Mutating a minibinder against a gene transfer agent family protein

The target is a gene transfer agent family protein from Alphaproteobacteria.

Target sequence: MSGMVIHERGDVLLILGERRVHLRPTFAALAAIEQARAPLMTLVHEASEGRPTLSDMALVFHHCWLLDKGDERPAIEAIGEMIVAAGLMAPLHSYRALLAAILGGHDADKG

Its binding site is mostly helical. One stretch supplies M41, V44, A47, S48 and E49, and another supplies M89, A90, H93, R96, L99, A100 and L103. The surface is largely nonpolar, interrupted by polar groups such as acidic E49 and basic R96.

The starting binder has 63 residues: MTPLERKFAILDGIVLKLHYERYVLYKEYKASGGDPDIKKQLKKVEKKIKKYKEKADKAFEQL

Its first helix provides most of the interface, with support from the second helix and the end of the chain. No binder described here has been made or assayed, so all structures and binding effects are predictions. Every mutation is in the binder, and each mutant is built from and compared with the running best, initially the starting design.

1. Problem: Is Y20L a mutation one would regret ordering? Solution: Not really; predicted binding is about unchanged. On the first helix, Y20 rests against target M41 and V44, while leucine keeps only V44. The aromatic ring and hydroxyl therefore seem dispensable in this setting, but removing them offers no advantage, and the starting design stays.

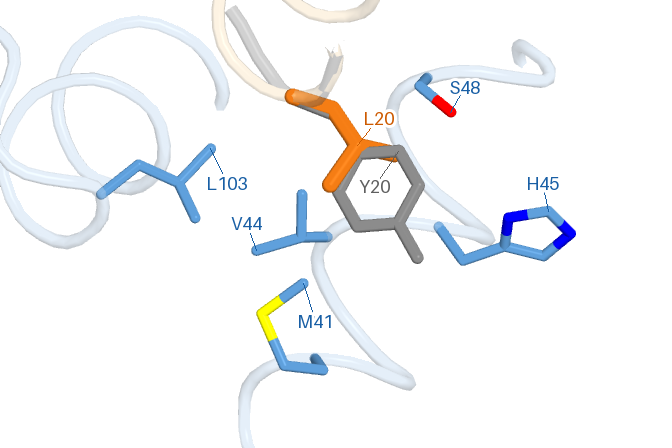
Y20L is shown near target M41, V44 and H45, with the old side chain gray, the new one orange and target residues blue. In every panel, a dashed line is a polar contact in that particular model; the text follows the consensus of the predictions, so the two can differ.

2. Problem: Should the mutant with E5F, K17Y and H19M be a priority for synthesis? Solution: No; predicted binding falls sharply. In the running best, binder E5 touches target M89, binder K17 forms a salt bridge with target E49, and binder H19 lies against target A100. The mutant cannot be placed reliably on the target. Tyrosine lacks the charge for that salt bridge, which may contribute, but no single mutation can be blamed.

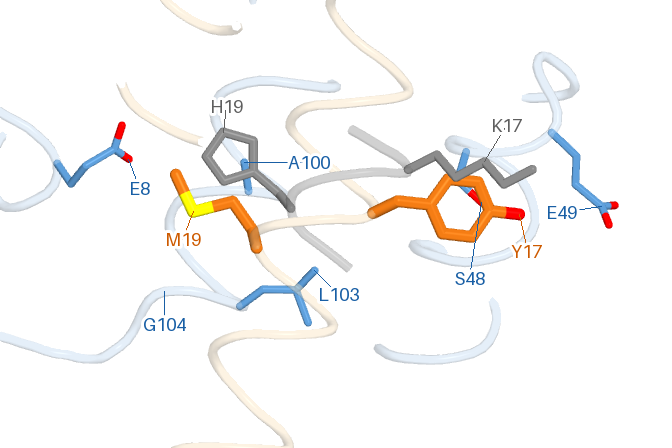
H19M and K17Y are shown with target S48, E49, A100 and L103.

3. Problem: Are L16V, Y20V and K30N together a good or a bad idea for binding? Solution: A bad idea; modelled binding drops steeply. Binder L16 sits centrally, among target V44, A47, S48, R96, L99 and A100, with binder Y20 one turn along. Binder K30 has no lasting contact. No dependable binding arrangement emerges, plausibly because the shorter valines leave nonpolar surface uncovered.

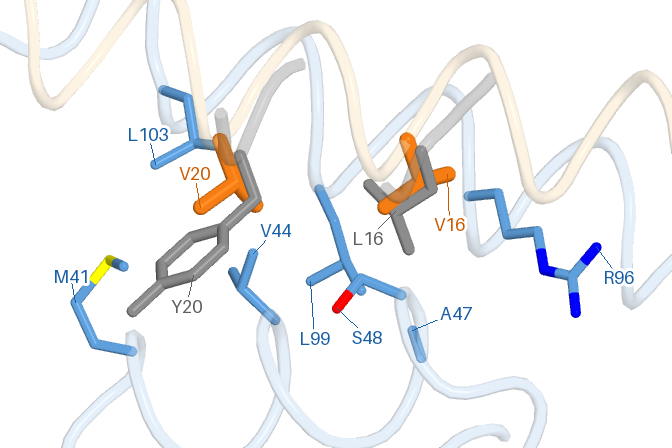
L16V and Y20V are shown with target M41, V44, A47 and L99.

4. Problem: Does combining F8M, G13N and L16S compromise recognition of the target? Solution: Yes, severely, according to the prediction. Binder F8 normally leans on target M89 and H93, while binder G13 only grazes target S48 and R96. The mutant's placement is uncertain. A small polar serine in the largely nonpolar seat of binder L16 is a likely cause, although the lost ring or added bulk at position 13 could also matter.

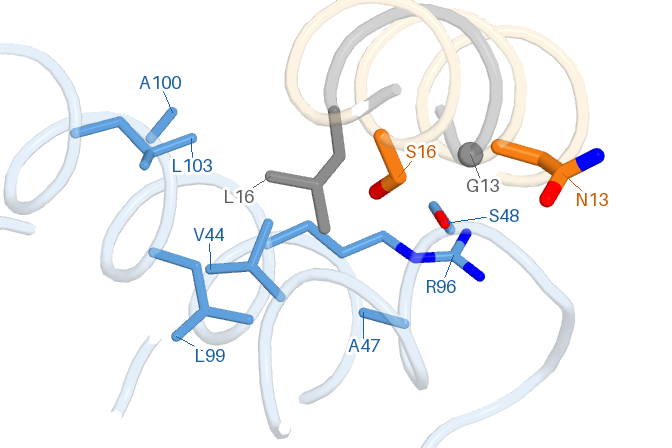
L16S and G13N are shown with target V44, S48, R96 and L99.

5. Problem: Does the mutant with E5Q, V24L and F60L retain, exceed or fall short of the binding of the running best? Solution: It is predicted to fall short. Binder Q5 still touches target M89, and position 24 has no steady partner before or after. On the second helix, F60 covers target A90 and H93, whereas leucine merely brushes H93. That lost packing is the likeliest explanation, though this mutant does not isolate it.

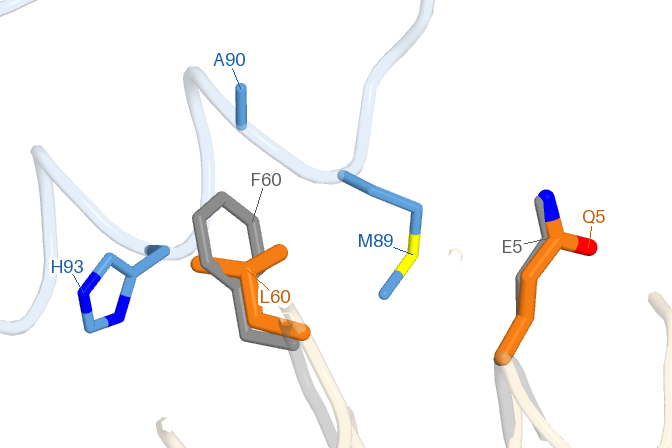
F60L and E5Q are shown with target M89, A90 and H93.

6. Problem: Would one regret ordering the mutant with D12H, L16W and D57N? Solution: Probably; computed binding is far worse. Binder D12 hydrogen-bonds to target H93 and forms a salt bridge with target R96, while binder D57 just reaches H93. The mutant has no trustworthy bound structure. Histidine removes the negative charge at position 12, and tryptophan may be too large for the space around position 16.

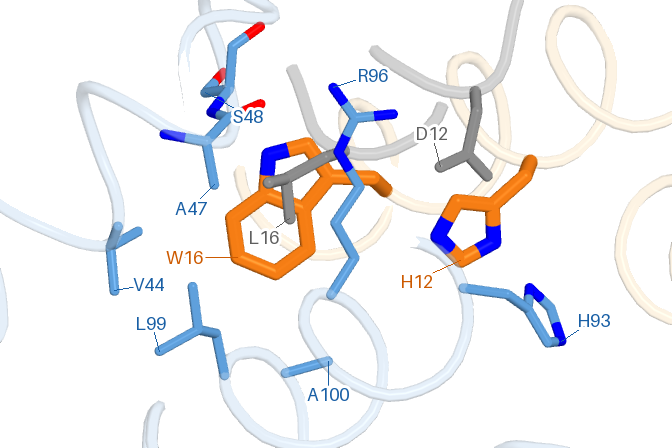
L16W and D12H are shown with target V44, H93, R96 and L99.

7. Problem: Does the combination of F8Y, G13L and K17E deserve priority? Solution: No; expected binding falls a long way. Tyrosine adds a hydroxyl to the ring beside target M89 and H93, leucine adds bulk near target S48 and R96, and glutamate puts a negative charge where lysine pairs with target E49. Repulsion and crowding are reasonable suspects, but the mutant's position is too uncertain to confirm either.

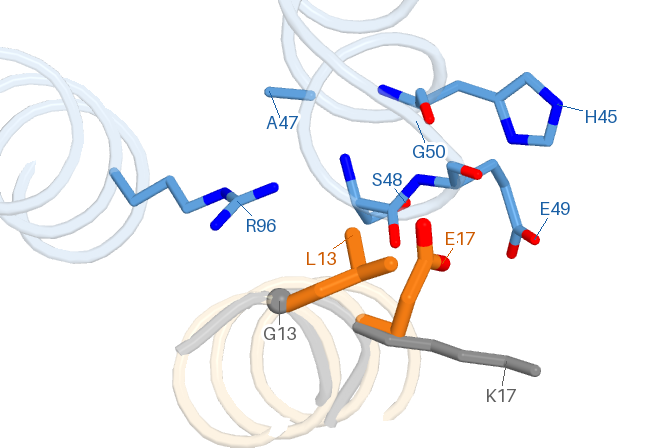
G13L and K17E are laid onto the earlier design's pose, near target S48, E49 and R96.

8. Problem: Is D12A a good or a bad idea for binding? Solution: A bad idea; predicted binding drops greatly. Alanine can supply neither the hydrogen bond to target H93 nor the salt bridge to target R96, and it offers little packing surface in return. The complex is no longer well defined, suggesting that the starting design depends on this aspartate.

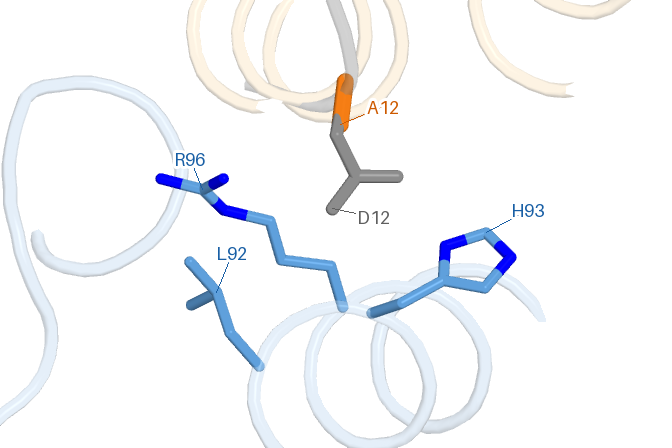
D12A is laid onto the earlier design's pose, beside target L92, H93 and R96.

9. Problem: Do E5V, G13R and Y23V together compromise recognition? Solution: Yes; modelled recognition is much poorer. Binder Y23 lies against target M41 and L103, which valine may be too short to reach. Arginine at position 13 could crowd and repel target R96, and E5V alters a partner of target M89. With no reliable structure for the mutant, these remain possibilities.

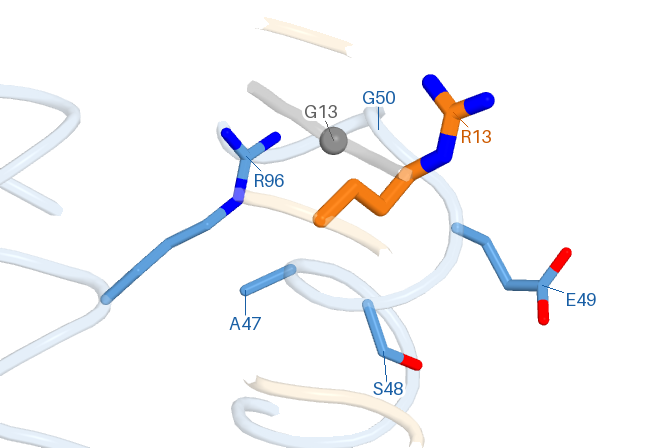
G13R is shown with target A47, S48, E49 and R96.

10. Problem: Does D12V retain, exceed or fall short of the binding of the running best? Solution: It falls far short in the prediction. Valine has more nonpolar surface than alanine but likewise cannot form aspartate's polar bonds to target H93 and R96. No convincing placement results, so in the starting sequence the added surface apparently fails to compensate.

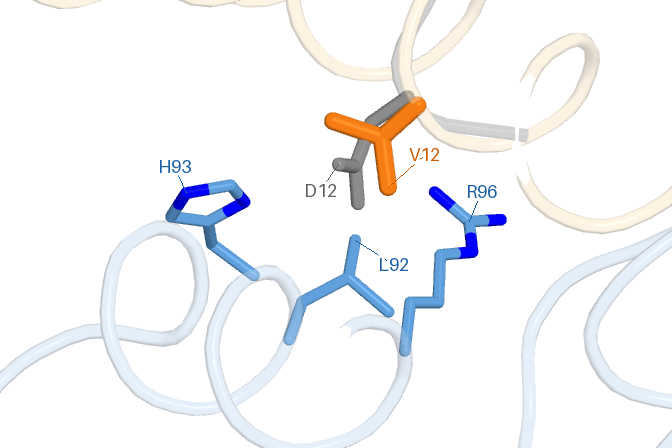
D12V is laid onto the earlier design's pose, beside target L92, H93 and R96.

11. Problem: Would ordering the mutant with R6K, D12V and Y20I be cause for regret? Solution: No; predicted binding improves, and it becomes the running best. Binder V12 trades aspartate's polar bonds for packing against target L92 and R96. Binder I20 keeps target M41 and V44 and adds H45, while position 6 remains without a steady partner. Elsewhere, binder F8 gains target L92, binder V15 meets target R96, and binder D57 hydrogen-bonds to target H93. Binder A9 loses its backbone hydrogen bond to target R96, and binder L16 leaves target A100. Since D12V alone fares badly, its effect depends on its companions. Isoleucine may help the helix settle differently, but a role for R6K cannot be excluded.

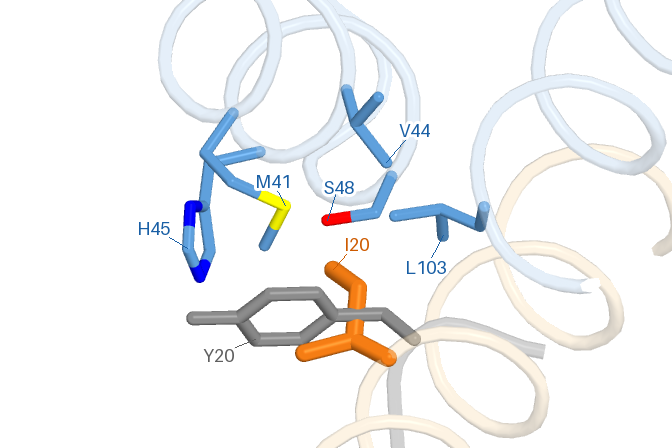
Y20I is shown with target M41, V44 and H45.

12. Problem: Should the mutant with F8Y, K17H and I20V be prioritized? Solution: No; computed binding falls heavily. In the running best, binder F8 nestles against target M89, L92 and H93, and binder K17 touches target S48 and pairs with E49. The mutant finds no clear placement. Mostly neutral histidine would weaken that pairing, valine offers less surface to target M41, V44 and H45, and tyrosine's hydroxyl may be awkward to bury.

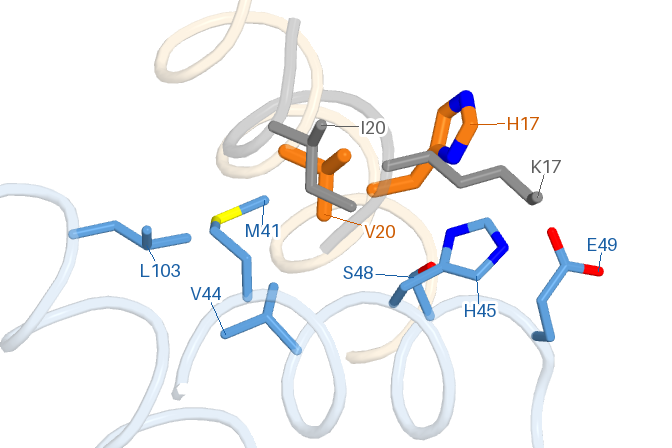
I20V and K17H are shown with target M41, V44, H45 and E49.

13. Problem: Is combining E5Q, V12D and I20L a good or a bad idea? Solution: A bad idea; expected binding drops. The binder shifts. Its D12 regains the bonds to target H93 and R96, and the original contacts of binder A9 and L16 return. However, binder F8 loses target L92, binder V15 loses target R96, and binder K17 loses its salt bridge to target E49. Binder L20 holds target V44 and H45 but not M41, while binder Q5 keeps target M89. The restored polar bonds seem not to repay these losses.

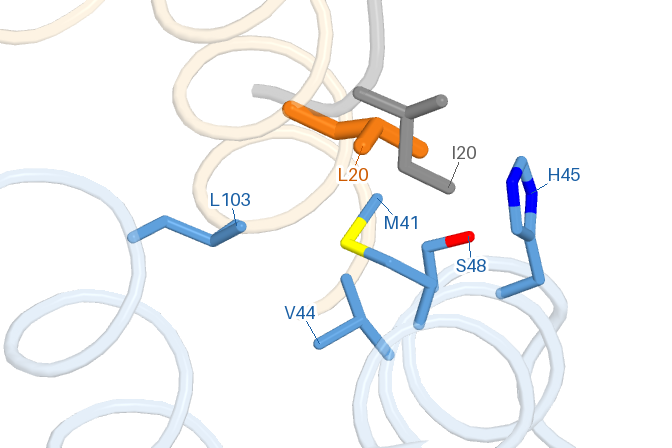
I20L is shown with target M41, V44 and H45.

14. Problem: Does combining A9V, Y26R and A56T compromise recognition? Solution: No; predicted recognition improves, and all three mutations enter the running best. Binder A9 only skims target L92, whereas valine settles against target M89. Binder Y26 has no steady partner, but the long arginine hydrogen-bonds to the backbone of target G104. Binder T56 makes a faint new contact with target R96. The added packing and hydrogen bond probably help, though their shares cannot be separated.

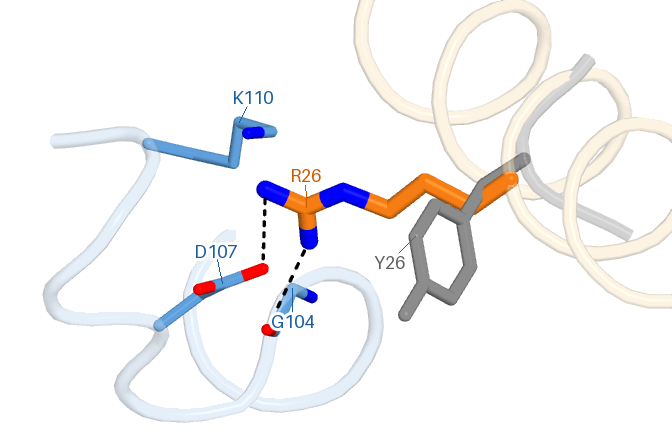
Y26R is shown with target G104, D107 and K110.

15. Problem: Does the mutant with V15I, I20V and R26Y retain, exceed or fall short of the binding of the running best? Solution: Its modelled binding falls short. Binder position 15 touches target R96 with either side chain. Shortening binder I20 keeps target M41 but gives up V44, and restoring tyrosine at position 26 removes the hydrogen bond to target G104. Either loss could account for the decline.

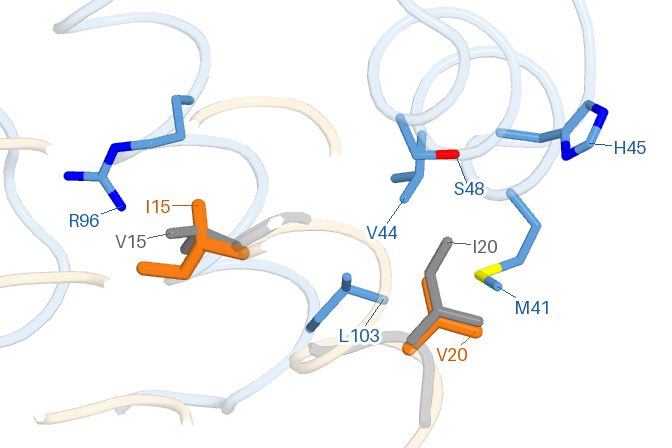
I20V and V15I are shown with target M41, V44 and R96.

16. Problem: Is K53S a mutation one would regret ordering? Solution: No; computed binding improves, and the mutant becomes the running best. On the second helix, K53 holds a positive charge close to target R96, whereas neutral serine hardly touches it. Binder D57 now forms a salt bridge with that arginine, and binder F60 gains target M89. Removing the lysine probably relieves repulsion and lets the opposite charges pair.

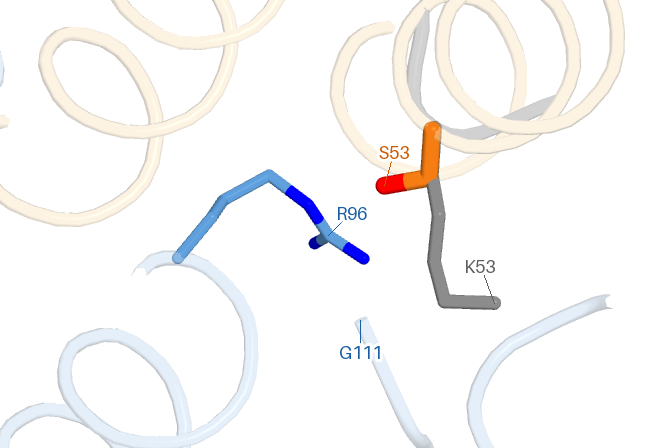
K53S is shown with target R96 and G111.

17. Problem: Should F60I be prioritized when choosing binders to make? Solution: No; predicted binding falls. Binder F60 spans target M89, A90 and H93, and isoleucine loses A90. The salt bridge between binder D57 and target R96 also disappears, although binder I20 picks up target M41. As with leucine in mutant 5, a smaller aliphatic side chain seems unable to replace the broad ring.

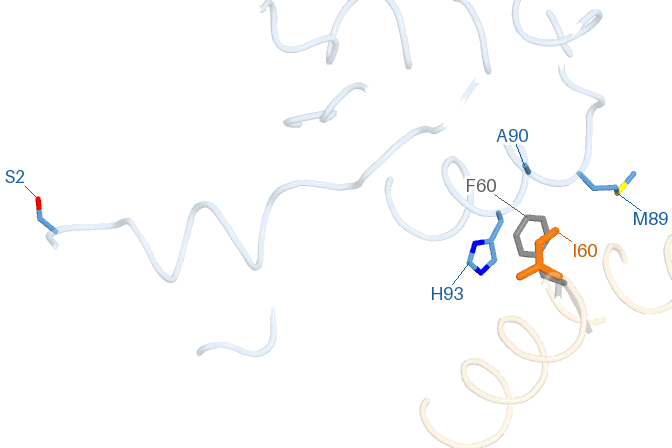
F60I is shown with target M89, A90 and H93.

The best design overall is mutant 16, carrying R6K, A9V, D12V, Y20I, Y26R, K53S and A56T. Its predicted binding is far better than that of the starting design, and its interface is modelled with confidence.

Final sequence: MTPLEKKFVILVGIVLKLHIERYVLRKEYKASGGDPDIKKQLKKVEKKIKKYSEKTDKAFEQL

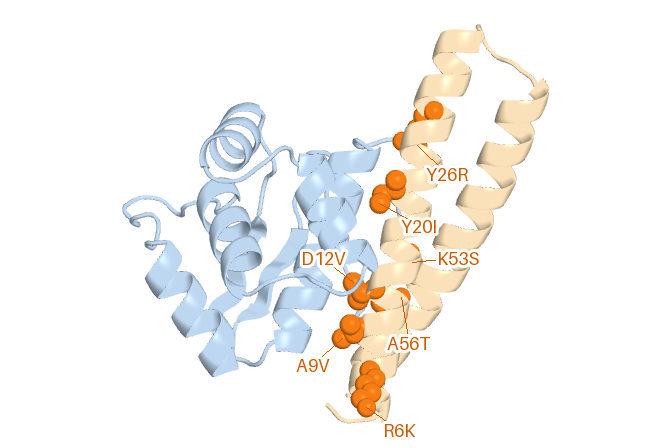
The final complex is shown with the target pale blue, the binder pale orange and the side chains that differ from the start as orange spheres.

For this target, the predictions favor a largely nonpolar face on the binder's first helix. Binder F8, V9, V12 and V15 cover the patch formed by target M89, L92, H93 and R96. Binder L16 fills the center, and binder I20 and Y23 meet target V44, M41 and L103. On the second helix, phenylalanine is preferred at position 60. Around this packing, the predictions favor complementary charge: binder K17 with target E49, binder R26 with target D107 and the G104 backbone, and binder D57 with target R96. A small neutral residue suits binder position 53.

The predictions argue against positive charge beside target R96 and against smaller aliphatic residues at binder position 60. Replacing binder F8, G13, L16 or K17, or putting valine at position 20, also looks risky, though that evidence comes only from combined mutations. Binder position 12 depends on context: aspartate is favored over alanine or valine in the starting sequence, while valine succeeds once accompanied by K6 and I20.